# Antibody recognition of a glutaredoxin domain-containing protein

Target, a glutaredoxin domain-containing protein: MKVEMYTLSTCPWCNKTKEFFKEKNIDFNYIDYDLADDEEKKRIIADMRQSAGQTSFPFVKIDDEVVVGYDIDKYEELIAKAS

Starting antibody Fv, numbered sequentially along each chain: VH: QVQLVQSGAEVKKPGSSVKVSCKASGGTISLNEISWVRQAPGQGLEWMGWILHAIGMKNYAQKFQGRVIITADESSNTAYMELNSLKSEDTAVYYCAKSGVGKKAGTGEDEYGGFAIWGQGTMVTVSS VL: DIVLTQTPLSLPVSLGDQASISCRSSQSLVNTNGNTFLHWYLQKPGQSPKLLIYKVSNRASGVPDRFSGSGSGTDFTLKISRVEAEDLGVYFCSQNIHEDSMTFGAGTKLELK

In silico complex, binder last:
Amino acid sequence: MKVEMYTLSTCPWCNKTKEFFKEKNIDFNYIDYDLADDEEKKRIIADMRQSAGQTSFPFVKIDDEVVVGYDIDKYEELIAKAS
Amino acid sequence: QVQLVQSGAEVKKPGSSVKVSCKASGGTISLNEISWVRQAPGQGLEWMGWILHAIGMKNYAQKFQGRVIITADESSNTAYMELNSLKSEDTAVYYCAKSGVGKKAGTGEDEYGGFAIWGQGTMVTVSS
Amino acid sequence: DIVLTQTPLSLPVSLGDQASISCRSSQSLVNTNGNTFLHWYLQKPGQSPKLLIYKVSNRASGVPDRFSGSGSGTDFTLKISRVEAEDLGVYFCSQNIHEDSMTFGAGTKLELK
């Protein structure tokens, strides 16, 4: 199972999302948009748009599935599907 | 659930400006795109622009570029749309809207991409 | 801008009829990830638009299964298998494939004969 996310370094909901996956012992990668350089910021926005038709934080990918925002129930559903 | 509540109806003179507010409850306005859409009486829907306040990002429809200013205030959880140099053709109901966030437990469906949540609308009348 | 052309503009029906509404796009609405950002709304008089269908065929929360969406690329259809009184109103298609442009069709009024 591959977990990737776009976050803001100061966003409490983004931090709660990271803590959720840590508590589940699930490895994840993240990029803090607010700390990324301009080229990577453009790439992140483009990826959000192509994946979800909007930009929002946190932005979570679990394998091929996108979850827009902090949604524990959806994260658990997709984790169960991948297991 | 996120709710969007807009300010009340306004009557304006041509050449003046209007600023409509959109207060969010049950969610964080600054972390989400908030769009503005208008509808003239008996007409279709017209997208005006959006803001994602947390990253300072905005986009305006070309038709409104130079006349519309979309802003937000994180502390009051409120977005604003200001339209300047009003004309009679700007008489419309103005809506704020956002897409869904996939928070429907047990449904398995994500409601992103379309506008799942709308404000109640604000009638702005521009008359001489 | 991407133009969405709805047909018909007015659709008179009797309750219990099947209804079909077309939306045609001037450009493909499929992005590089294979997502198709075509949506349908119902607006009743004096109300805000209500999302019915998102991304071509997905029913929004609380939308009855008599509503279905289909299509691909540039050609899309909303169907109502058995029209009920609460289904009357104006139906809009919309697209948001690009971040700086969103457009709506002109609308289709579903009304009693």

All structures were computer models, and the effects on binding were predicted from them rather than measured.

## The contacts with target K74 and Q50

The first candidate carried heavy D110→N in CDR-H3. The aspartate had formed a salt bridge with target K74 while lying near the like charge of target E65. The candidate was predicted to bind more tightly and became the incumbent. The asparagine made no lasting contact with the target, so relief from repulsion may have been worth more than the lost salt bridge.

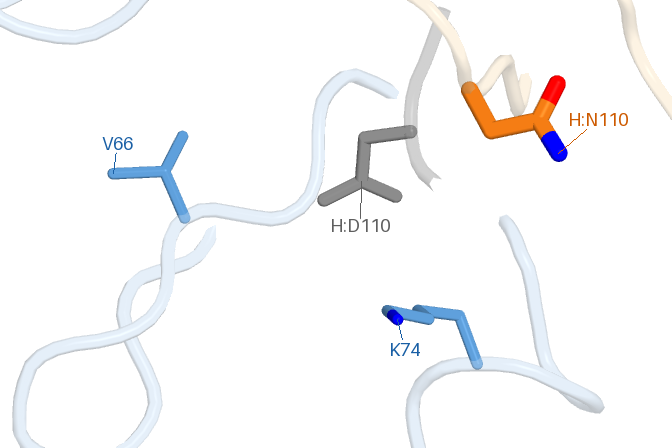
Heavy D110→N is shown near target V66 and K74, with the old side chain in gray, the new one in orange and target residues in blue. Each close-up shows one of several predicted models, with close polar atoms joined by dashes; some don't hold up in repeat predictions, and the text doesn't count them.

Light T32→S, in CDR-L1, trimmed a threonine that hydrogen-bonded to target Q50. Predicted binding was essentially unchanged, and the incumbent stayed. Serine made the same bond, suggesting that the threonine's methyl group contributed little.

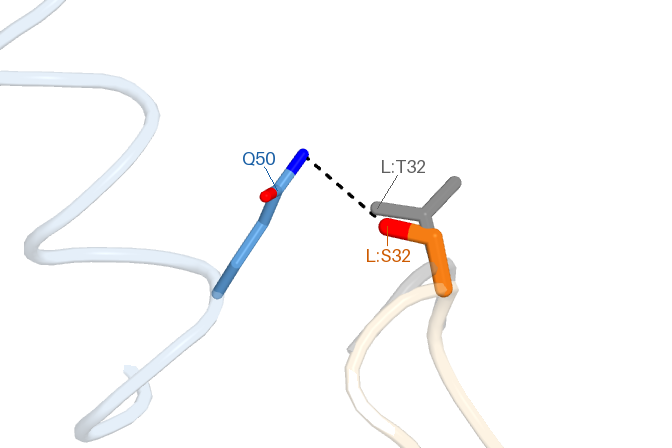
Light T32→S is shown beside target Q50.

## The loops around target G53, Q54, T55 and Y70

Heavy G108→M put a long side chain on a CDR-H3 glycine whose backbone was hydrogen-bonded to that of target Y70. This candidate was predicted to bind much more weakly than the incumbent. It could not be placed reliably on the target. Such a close backbone approach may have left no room for methionine, or required a conformation that favors glycine.

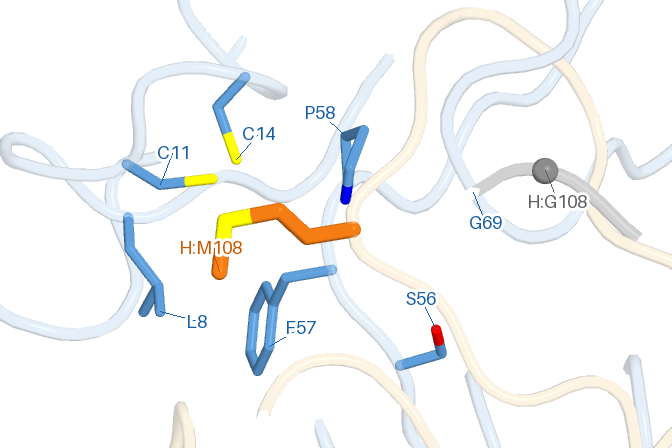
Heavy G108→M is laid onto the earlier design's pose, among target residues including C11, F57, P58 and G69.

Heavy S99, also in CDR-H3, hydrogen-bonded to target Q54. With heavy S99→L, much weaker binding was predicted, and modelling gave no dependable arrangement of the complex. Leucine has no hydroxyl to make that bond, and its bulk probably suited this small polar site poorly.

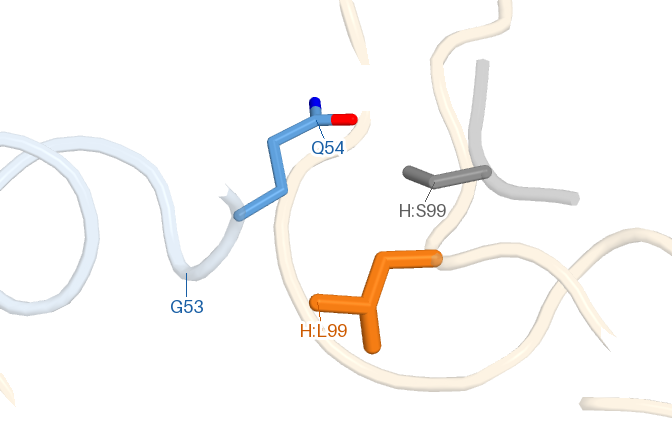
Heavy S99→L is shown with target G53 and Q54.

The next substitution was heavy E33→T in CDR-H1. The glutamate formed a salt bridge with target R49, rested against target Q54 and T55, and hydrogen-bonded to both the side chain and the backbone of that threonine. The candidate was predicted to bind far more weakly, and its position on the target was uncertain. A short, neutral side chain presumably lacked the reach and charge to sustain this network.

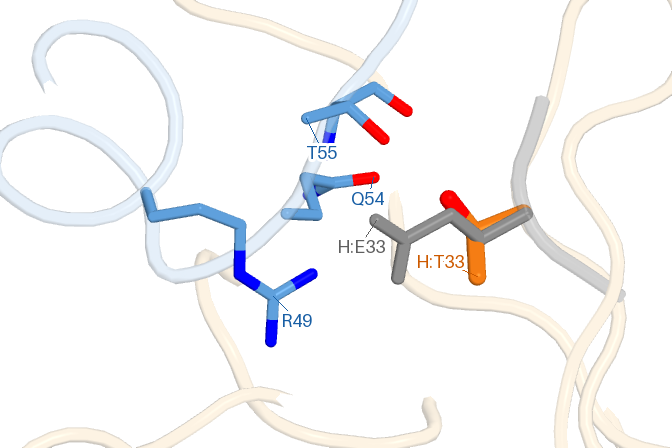
Heavy E33→T is laid onto the earlier design's pose beside target R49, Q54 and T55.

Light F37→V replaced a CDR-L1 ring that lay against target A52 and G53. Predicted binding weakened sharply, and no trustworthy model of the complex emerged. Those small target residues let a flat ring approach the backbone closely, and valine was probably too short to cover the same surface.

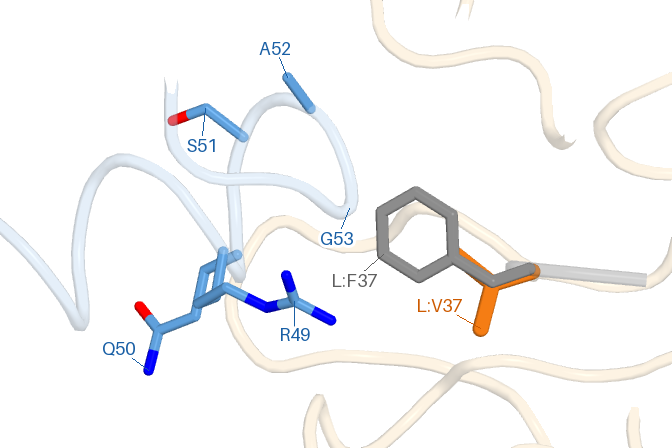
Light F37→V is laid onto the earlier design's pose along target R49, Q50, S51, A52 and G53.

Heavy G108→A added just a methyl group to the glycine that shared a backbone hydrogen bond with target Y70. The candidate was predicted to bind more weakly, though the loss was smaller than with methionine. The alanine had no steady partner on the target, and the backbone bond was gone. Together, the two substitutions suggested that even a small side chain disturbed the loop's approach.

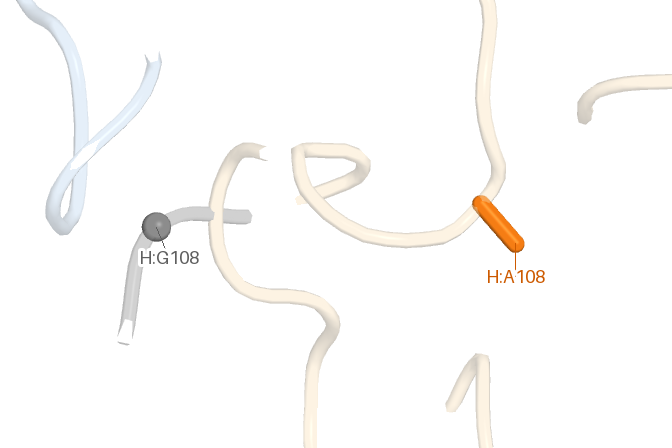
Heavy G108→A is shown with the old binder laid onto the new pose and no target residue near enough to be drawn.

## The surface formed by target L8, Y33 and F57

Heavy I55, in CDR-H2, nestled against target L8, Y33 and F57. The candidate with heavy I55→Y was predicted to bind much more weakly and had no well-defined placement. Although tyrosine can pair well with other aromatic residues, its larger, rigid ring may not have fitted the space that isoleucine filled.

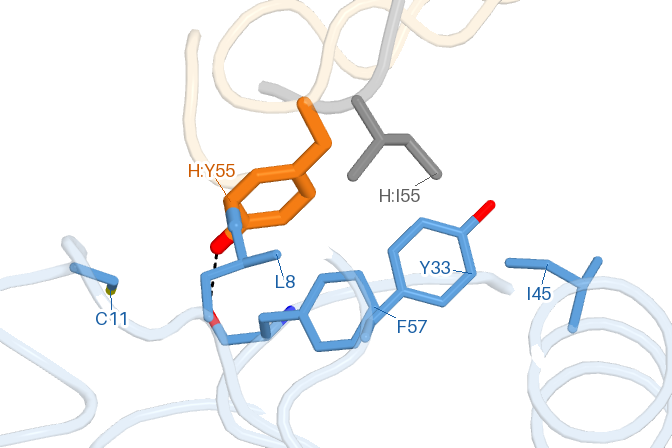
Heavy I55→Y is shown among target L8, C11, Y33, I45 and F57.

Heavy I55→K exchanged the same isoleucine, with its nonpolar contacts, for a flexible, charged residue. Far weaker binding was predicted, and the way the partners met was again unresolved. Burying a charge among these target side chains would probably be costly. With the tyrosine result, this pointed to a need for both compact shape and hydrophobic character.

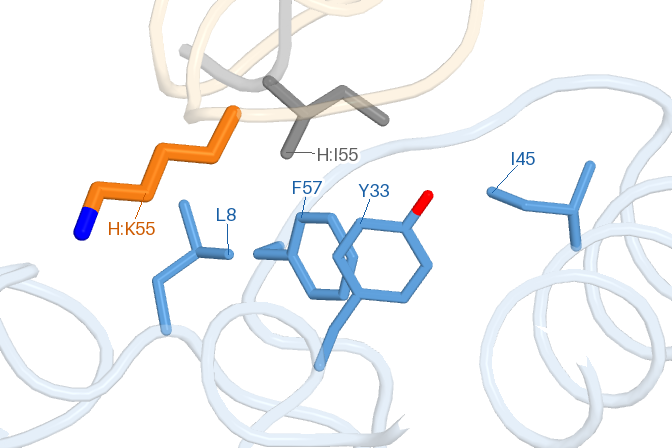
Heavy I55→K is shown with target L8, Y33, I45 and F57.

## The side chain of target R49

Light E99→F, in CDR-L3, replaced a glutamate that leaned against target R49. The prediction was for weaker binding than the incumbent's. Phenylalanine still touched the arginine, and elsewhere heavy N110 gained a hydrogen bond to target D71. The glutamate's negative charge may have complemented the arginine even without a salt bridge, a benefit that the ring did not match.

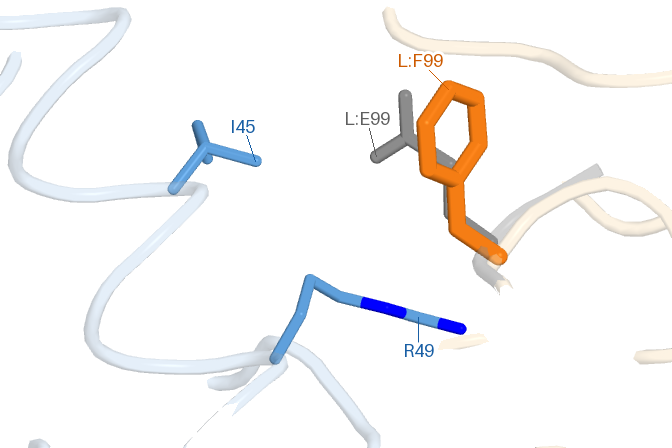
Light E99→F is shown near target I45 and R49.

## The region of target W13 and F57

Heavy L31→R altered a CDR-H1 leucine that contacted target C11, W13 and F57. Its backbone also hydrogen-bonded to target S56 and to the backbone of target F57. This candidate was predicted to bind more weakly. Arginine kept the side-chain contacts and the backbone pairing, but lost the bond to target S56. That loss, or the placement of a charge on a largely nonpolar surface, could have accounted for the decline.

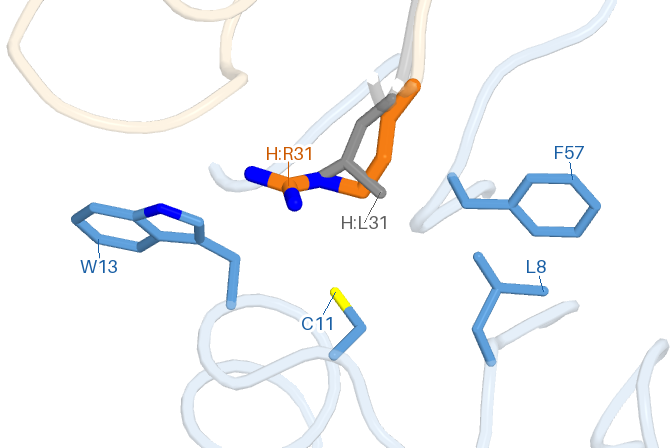
Heavy L31→R is shown with target L8, C11, W13 and F57.

Heavy G106, in CDR-H3, only grazed target W13 and Y70. Heavy G106→I led to weaker predicted binding. Despite those nearby aromatic rings, the isoleucine found no stable contact. Its branched side chain may instead have restricted the shapes available to the loop.

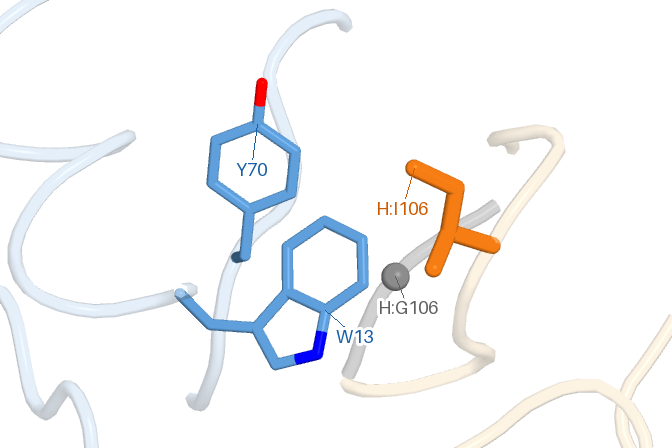
Heavy G106→I is shown near target W13 and Y70.

Heavy L52→F enlarged a CDR-H2 leucine that sat against target T55 and F57. The candidate was predicted to bind more weakly, so the incumbent remained. The ring kept those contacts and reached target S56, while heavy N110 gained a hydrogen bond to target D71. Heavy L31, however, lost touch with target W13. The extra bulk may have shifted the neighboring loop, so that added contacts did not amount to a better fit.

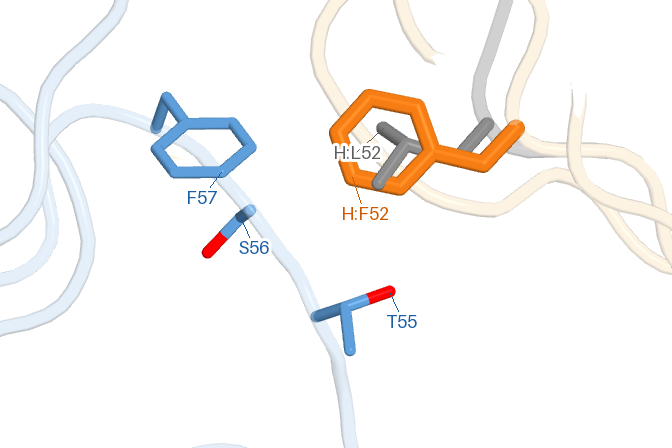
Heavy L52→F is shown against target T55, S56 and F57.

## Within CDR-H3

Heavy V101→G removed the side chain of a residue that had no persistent contact with the target. Tighter binding was predicted, and this candidate became the incumbent, carrying heavy N110 forward with it. The glycine made no steady contact either, but the interface changed around it. Heavy E109 gained a salt bridge with target K74, while heavy N110 hydrogen-bonded to the backbone of target S51 and settled against target A52.

Other contacts disappeared: heavy Y112 left target V68, light F37 left target A52, and light N31 no longer lay against target Q50, though it kept its hydrogen bond there. Glycine probably allowed CDR-H3 to take a shape that suited the target better overall.

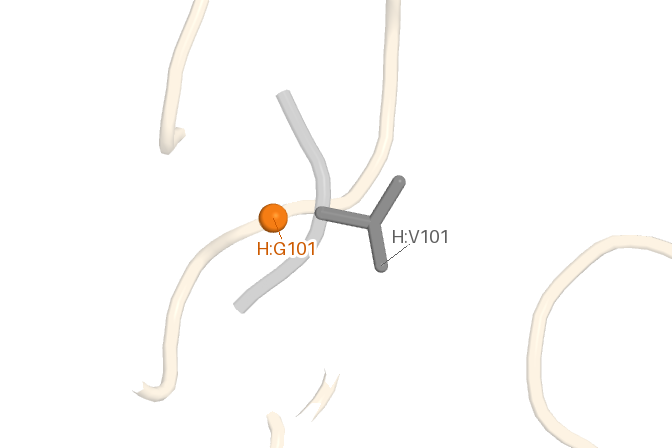
Heavy V101→G is shown with no target residue close enough to be drawn.

## The contact with target I45

Heavy M57→L changed a CDR-H2 methionine that rested on target I45. The candidate was predicted to bind about as tightly as the incumbent, and the substitution was not kept. Leucine merely brushed the target isoleucine, suggesting that close contact here was of modest importance.

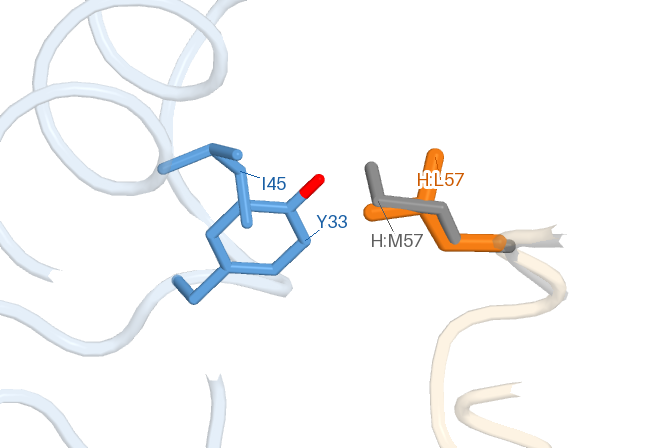
Heavy M57→L is shown near target Y33 and I45.

## The whole interface

The best design combined heavy D110→N and heavy V101→G. It was predicted to bind much more tightly than the starting antibody, and its interface was modelled with confidence.

Final design: VH: QVQLVQSGAEVKKPGSSVKVSCKASGGTISLNEISWVRQAPGQGLEWMGWILHAIGMKNYAQKFQGRVIITADESSNTAYMELNSLKSEDTAVYYCAKSGGGKKAGTGENEYGGFAIWGQGTMVTVSS VL: DIVLTQTPLSLPVSLGDQASISCRSSQSLVNTNGNTFLHWYLQKPGQSPKLLIYKVSNRASGVPDRFSGSGSGTDFTLKISRVEAEDLGVYFCSQNIHEDSMTFGAGTKLELK

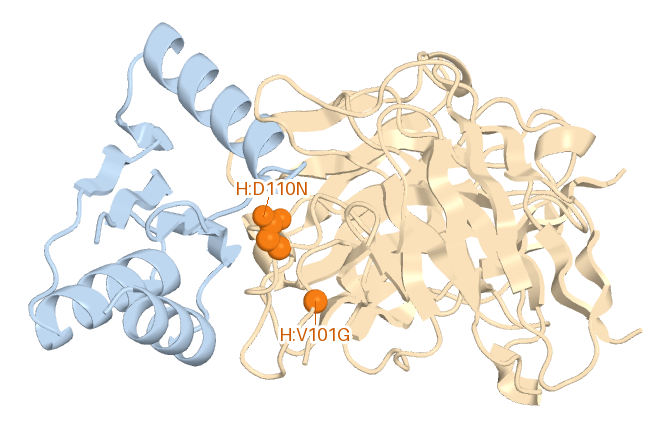
The final complex is shown with the target in pale blue, the antibody in pale orange and the side chains that differ from the start as orange spheres.

The predictions favored medium-sized aliphatic residues on the nonpolar surface around target F57: leucine at heavy 31 and 52, and isoleucine at heavy 55. Along the target stretch from R49 to T55, they favored glutamate at heavy 33 and light 99, a small hydrogen-bonding serine at heavy 99, and an aromatic ring at light 37. Light N31, N35 and N96 hydrogen-bonded to the target backbone there, although their importance was not tested. Light 32 and heavy 57 tolerated conservative changes.

In CDR-H3, the predictions favored glycine at heavy 101, 106 and 108 and neutral asparagine at heavy 110, with heavy E109 pairing with target K74. They argued against placing charges or larger rings at the aliphatic positions, shortening heavy E33 or light F37, and adding bulk at heavy S99 or the loop glycines.